# Mutations in a minibinder against an NlpC/P60 family protein

The target is an NlpC/P60 family protein from Bacteroidota.

Target sequence: MKFVIFSLKYLFWVTLFLQCGLTSCSRQAFGSHTYSNVNSSREKSQLDNFLAGGVEKSLRTSHTNANAVISSARQYLGVPHCMGGKTSRCMDCSGLLVAVFAAHNIQLPHNSQEQARYGKIIPNMNELKRGDLVFFIRSYRTSNFITHSGIYLGNGEFIHASSSNGVVITPISNPWWNEKFIYGTRIF

Starting binder sequence: MSISERIERLIREIRAAPPEELDRLREEQRRLTQEHANRYGENGSPPKRLVQRLNAAINRAYERRLAQ

Backbone model:
């Protein structure tokens, strides 16, 4: 009896996924958010696959705050870029977030795409608040959809580890980054 | 003086610096790296190898200090 009931629940989900292979599925897969920098059907498919992997995961931040996290992040200004780095010696974009949040007893994965799964999605750049995480696509060639991450400072700027310059502060309105912004996440 | 010439000068200063000067030079490296980013951005910049040489110089200087 219970096993048959679970089988019917799984059959419902399988039927829903099969219908998602048609036109109606594309409407359901987008939900309520519009992502302005997704410019091709390939990128649309990459976005759908990424979202299906899970988003808006909770992150426990009640023991700290945006100002404290940003103060920690600013201590890394000028740290050189290196792939796979997450220390004051050198770091990559996701490594900056790992190092900063580790100082606040918060673990994040050392991968920008997995970091983007945490927090409430803020799709509009105009709605970003101090302490939001910010995520970008197409900053380099990779199989990942999300390619870069940083922390929004609340003044039209974000801190990030740039492959060209190391840890720097950059305007979110910078044309290179503006057209690559996909969404931020609110974690405070 | 150009940003490139200032970077090359700072590299030479870092390589020659005694350990007690490194924190001051690190602050200069931070400012100059931010100035370089502001002027040249991520794409179309002068070769990023100049900034990478600066970053390598400061890292090597701190390694020398740590080993003492």

Every structure and effect described here is a computed prediction rather than a measurement.

1. K48R, in the binder loop between helices 2 and 3, is expected to give a weaker binder than the starting design. K48 rests against target S164, whereas the mutant cannot be placed reliably on the target. Arginine keeps the positive charge, so its broader tip may be the difficulty. The starting design remains the incumbent.

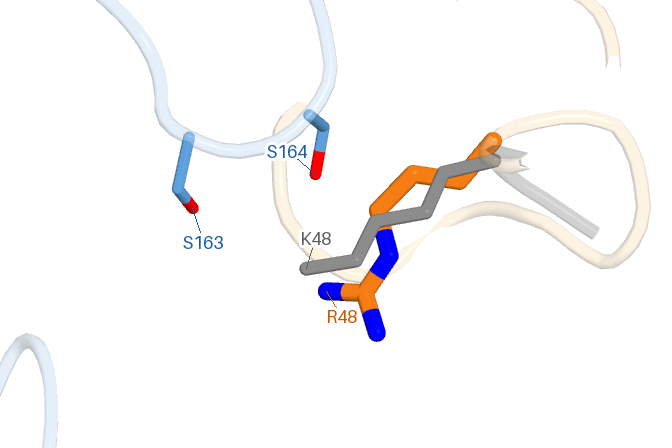
K48R is shown beside target S163 and S164, with the old side chain in gray, the new one in orange and target residues in blue. Here and below, any dashes link polar atoms that lie close in one sampled model; the discussion ignores those that don't recur across predictions.

2. With E63D in helix 3, the mutant is expected to be a stronger binder and becomes the incumbent. E63 both packs against target R89 and forms a salt bridge with it; the shorter aspartate keeps only the bridge. Elsewhere, binder E42 gains a hydrogen bond to target W177. Charge pairing seems to matter more than packing at position 63.

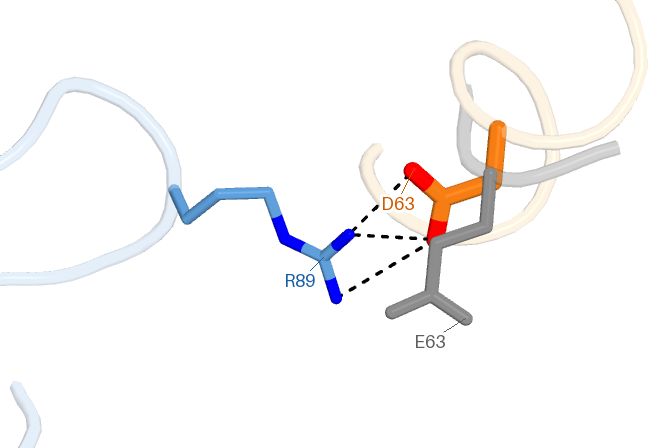
E63D is shown with target R89.

3. N59G and D63L, both in helix 3, yield what is expected to be a much weaker binder. In the incumbent, N59 lies against target P80 and hydrogen-bonds to the backbone of target R89, whose charge pairs with binder D63. The mutant has no dependable pose. Removing the amide and the acid plausibly loosens this helix, although their effects cannot be separated.

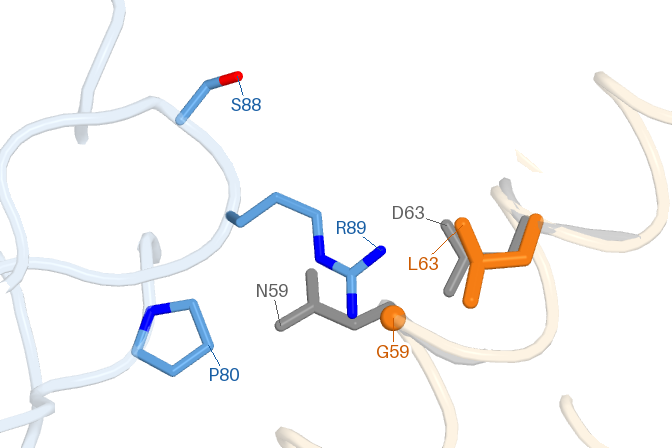
N59G and D63L are shown near target P80, S88 and R89.

4. A weaker binder is also expected from R30Q in helix 2 combined with N59Y in helix 3. R30 packs against target L77 and hydrogen-bonds to its backbone, while N59 contacts target P80 and R89. Glutamine has less reach than arginine and tyrosine is bulkier than asparagine, but the mutant's placement is too uncertain to implicate either change.

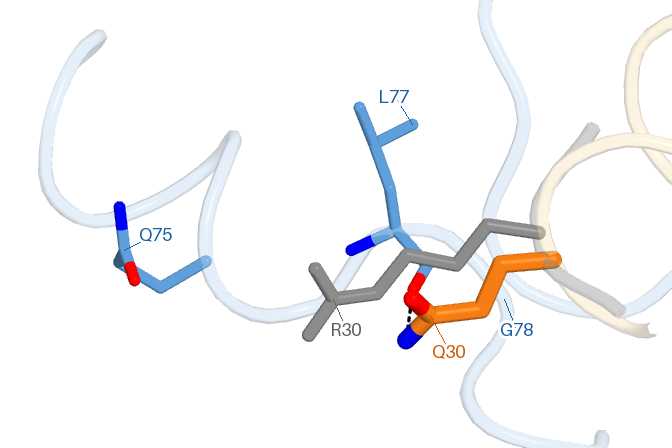
R30Q is shown with target Q75, L77 and G78.

5. R26M, alone in helix 2, is expected to make a much weaker binder. R26 donates a hydrogen bond to the backbone of target L77 and sits against target G78. The methionine side chain cannot donate such a bond, which may be why no reliable binding arrangement emerges.

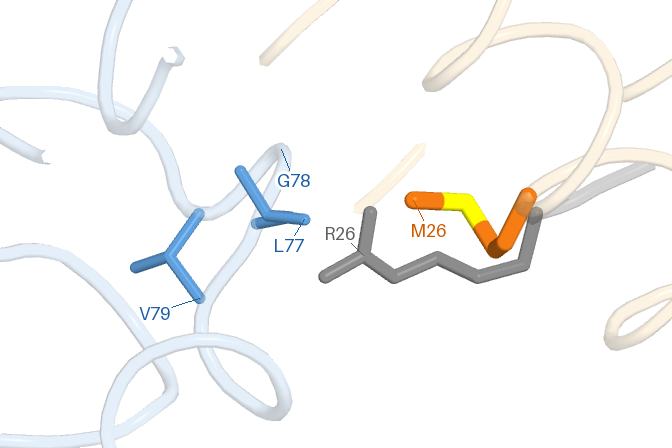
R26M is shown with target L77, G78 and V79.

6. The mutant carrying N43Q and S45P in the loop and N59Q in helix 3 is expected to bind about as well as the incumbent, and is not kept. Q43 packs against target W176, where N43 only grazed target S164. Q59 gives up the contacts of N59 and merely brushes target S88 and R89. Position 45 makes no lasting contact in either form. A gain and a loss may be cancelling.

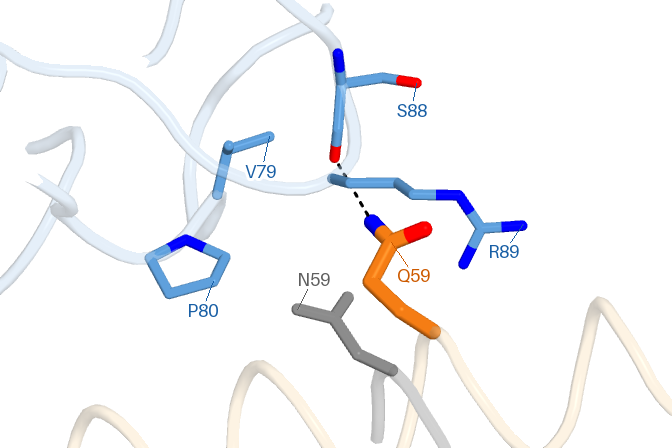
N59Q is shown with target V79, P80, S88 and R89.

7. Pairing G41R in the loop with N55H in helix 3 is expected to produce a weaker binder. The G41 backbone hydrogen-bonds to target N165, and N55 leans on target P80; the mutant's contacts cannot be assigned with confidence. The loop may need glycine's conformational freedom, or histidine may fit poorly beside the proline.

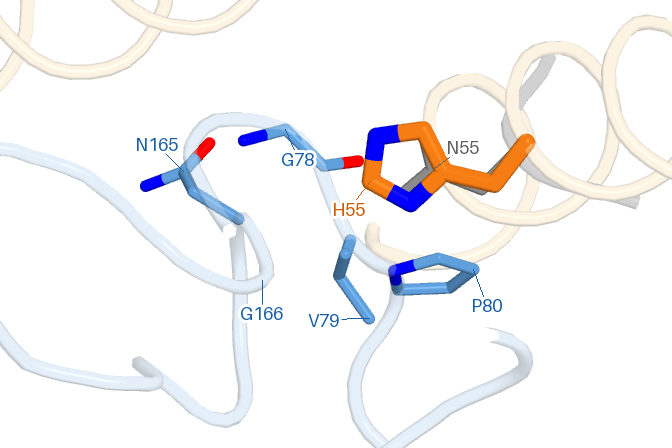
N55H is shown with target G78, V79, P80, N165 and G166.

8. E42D and S45P in the loop, together with N59Q in helix 3, are expected to give a much stronger binder, which becomes the incumbent. E42 lay against target W176 and W177, with hydrogen bonds to S162, S164 and W177. D42 instead hydrogen-bonds to target H160, S162, N165 and T170, and through its backbone to W177. P45 and Q59 touch the target only lightly.

Nearby, binder G44 and K48 gain backbone hydrogen bonds to target S164, and binder N43 settles against target W176. Binder H36 loses its bond to target N165, and binder A37 leaves target V168. Because S45P and N59Q also appeared in the neutral mutant 6, the compact aspartate is the likeliest cause, though this mutant does not isolate it.

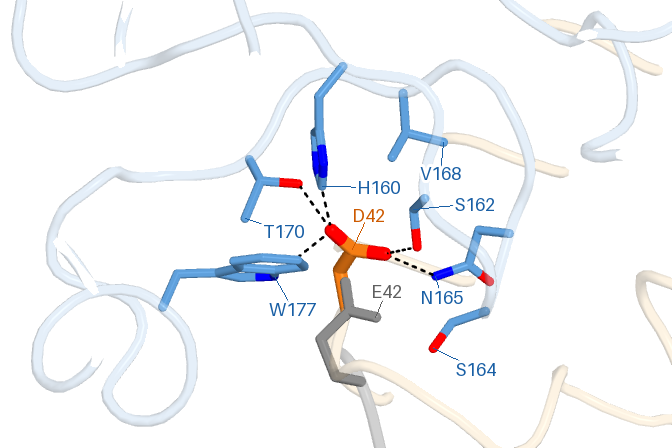
E42D is shown among target H160, S162, S164, N165, V168, T170 and W177.

9. The loop mutant D42E, N43R and P47K is expected to be a weaker binder. E42 returns to the target tryptophans and loses the bonds to H160, N165 and T170. Neither R43 nor K47 holds a steady contact, whereas N43 engaged target S164 and W176 and P47 skimmed S163 and S164. Binder H36 and A37 recover their earlier contacts as G44 and K48 lose their backbone bonds, suggesting a return to the previous arrangement.

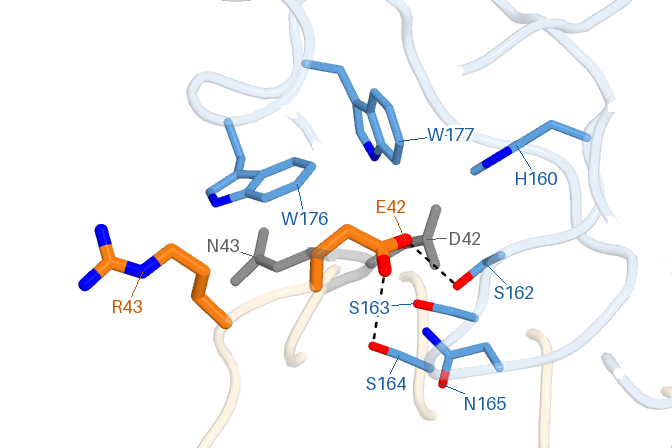
D42E and N43R are shown with target H160, S162 to N165, W176 and W177.

10. From the single loop mutation N43P, a much weaker binder is expected. Proline preserves both the backbone hydrogen bond to target S164 and the packing against target W176; only the packing of binder K48 against S164 disappears. The contacts do not explain so large an effect, although proline's restricted backbone could strain the loop.

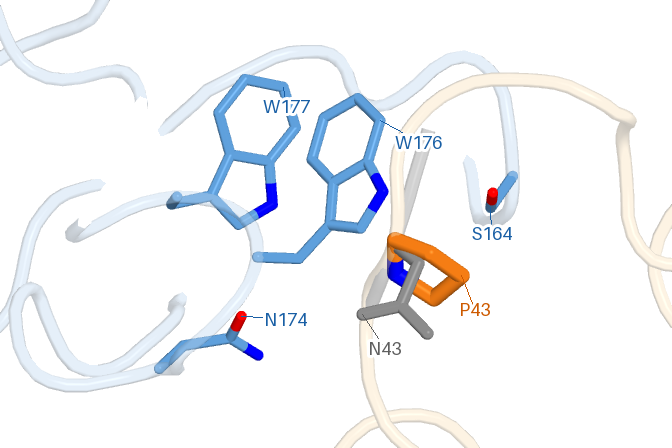
N43P is shown with target S164, N174, W176 and W177.

11. A16T in helix 1 plus N43Q in the loop is expected to be a stronger binder, and both mutations are carried forward. Position 16 has no stable target contact before or after, and Q43 keeps the contacts of N43. The gains lie elsewhere: binder Q34 packs against target V168, binder D42 bonds to target S164, and binder P45 meets target Y140, while binder G44 loses its bond to S164. The longer glutamine may seat the loop better, but a contribution from A16T cannot be excluded.

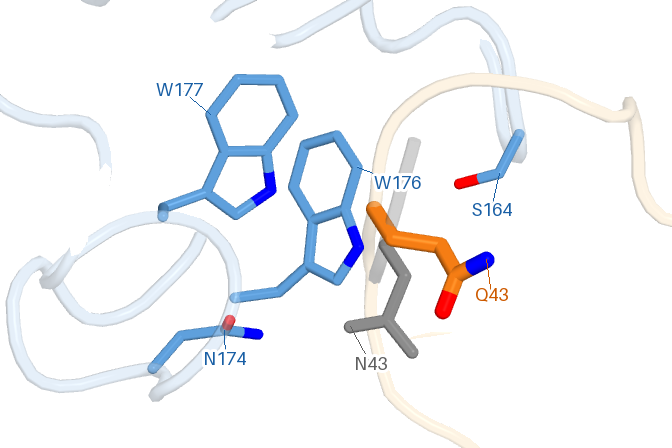
N43Q is shown with target S164, N174, W176 and W177.

12. D42E, now made alone, is expected to leave a much weaker binder. Glutamate still hydrogen-bonds to target S162, S164 and W177, but no longer to H160, N165, T170 or N174. Binder Q43 loses its backbone bond and P45 leaves target Y140 and S163, although binder H36 regains target N165. Since the charge is unchanged, the extra methylene probably keeps the carboxylate from fitting this polar site.

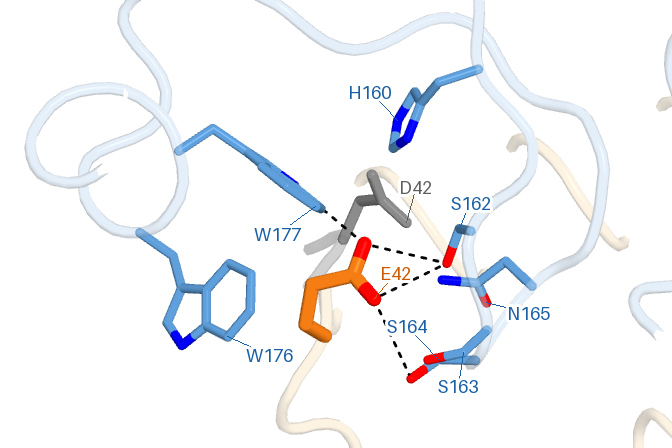
D42E is shown with target H160, S162 to N165, W176 and W177.

13. Combining Q29Y in helix 2 with P46T and P47H in the loop is expected to give a much weaker binder. Q29 hydrogen-bonds to the backbone of target G78, and both prolines lightly touch target S163 and S164. No trustworthy pose is found for the mutant. Loss of the amide, or of the stiffness that prolines lend a loop, could be responsible.

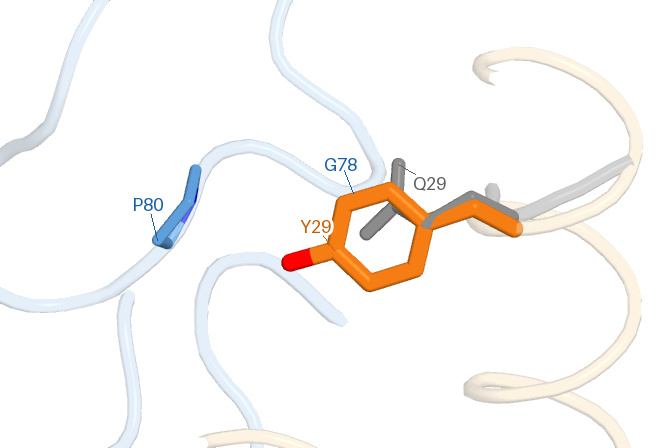
Q29Y is shown with target G78 and P80.

14. The helix 2 mutant with Q34R and A37K is expected to be a much weaker binder. Q34 lies across target V168 and I169 and hydrogen-bonds to the I169 backbone, while A37 sits against target N165. Long, positively charged side chains may be hard to accommodate in this close fit, but the mutant's binding geometry is unresolved.

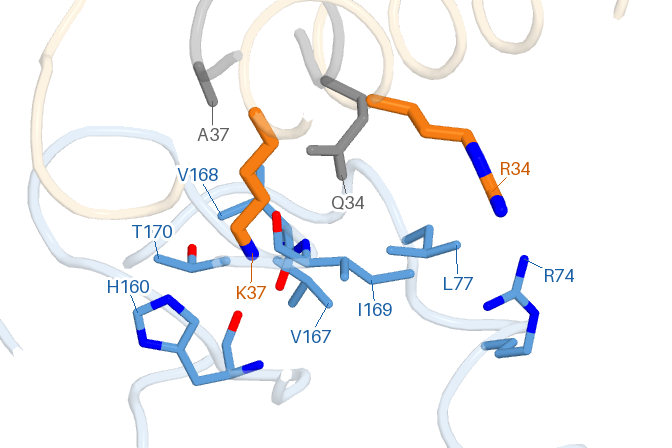
Q34R and A37K are shown with target R74, L77, H160 and V167 to T170.

15. Q43G in the loop is expected to make the binder much weaker. Glycine loses the backbone hydrogen bond to target S164 and scarcely reaches target W176. Binder P45 also comes away from target Y140 and S163, and binder K48 from target N165. Taken with N43P, this suggests that position 43 needs a side chain to rest on the tryptophan and a backbone that is neither too loose nor too rigid.

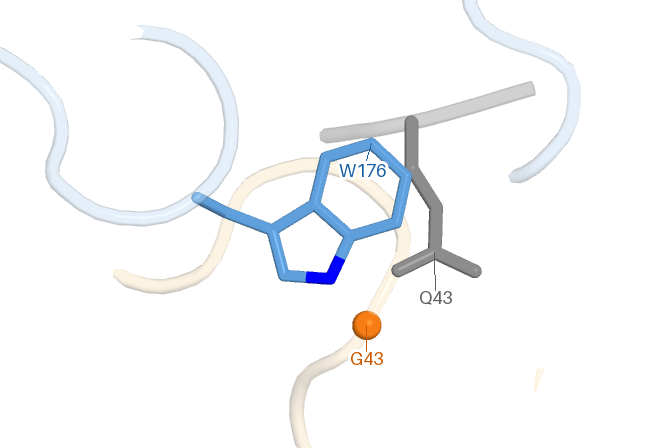
Q43G is shown with target W176.

The best design overall is mutant 11, which carries A16T, E42D, N43Q, S45P, N59Q and E63D and is expected to be a much stronger binder than the starting design.

Final binder sequence: MSISERIERLIREIRTAPPEELDRLREEQRRLTQEHANRYGDQGPPPKRLVQRLNAAIQRAYDRRLAQ

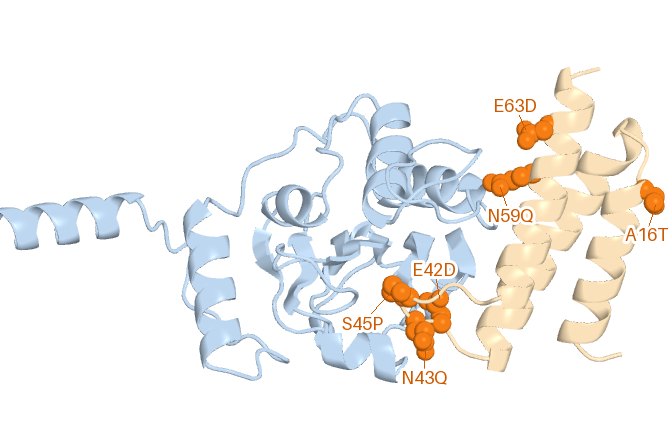
The final complex is shown with the target in pale blue, the binder in pale orange and the side chains that differ from the start as orange spheres.

The predictions favor a binder loop fitted closely to the target's polar surface around H160, S162, S164, N165 and T170. The clearest preference is for aspartate at binder position 42. Beside it, the favored loop has an amide side chain at 43 against target W176, P45 against target Y140, and backbone hydrogen bonds from G41 and K48.

On the helices, the predictions favor hydrogen-bond donors facing exposed target backbone, as with binder Q29, Q34 and Q59, along with R30 against target L77 and a small residue at 37. These positions were changed only in combination, so their individual roles are less certain. Single mutations support a short acid at 63, opposite target R89, and arginine at 26, even though R26 is not among the final contacts.

The predictions disfavor glutamate at 42, glycine or proline at 43, methionine at 26 and arginine at 48. Matching charge is not enough for this target: side-chain length and loop geometry also appear to govern the modelled fit.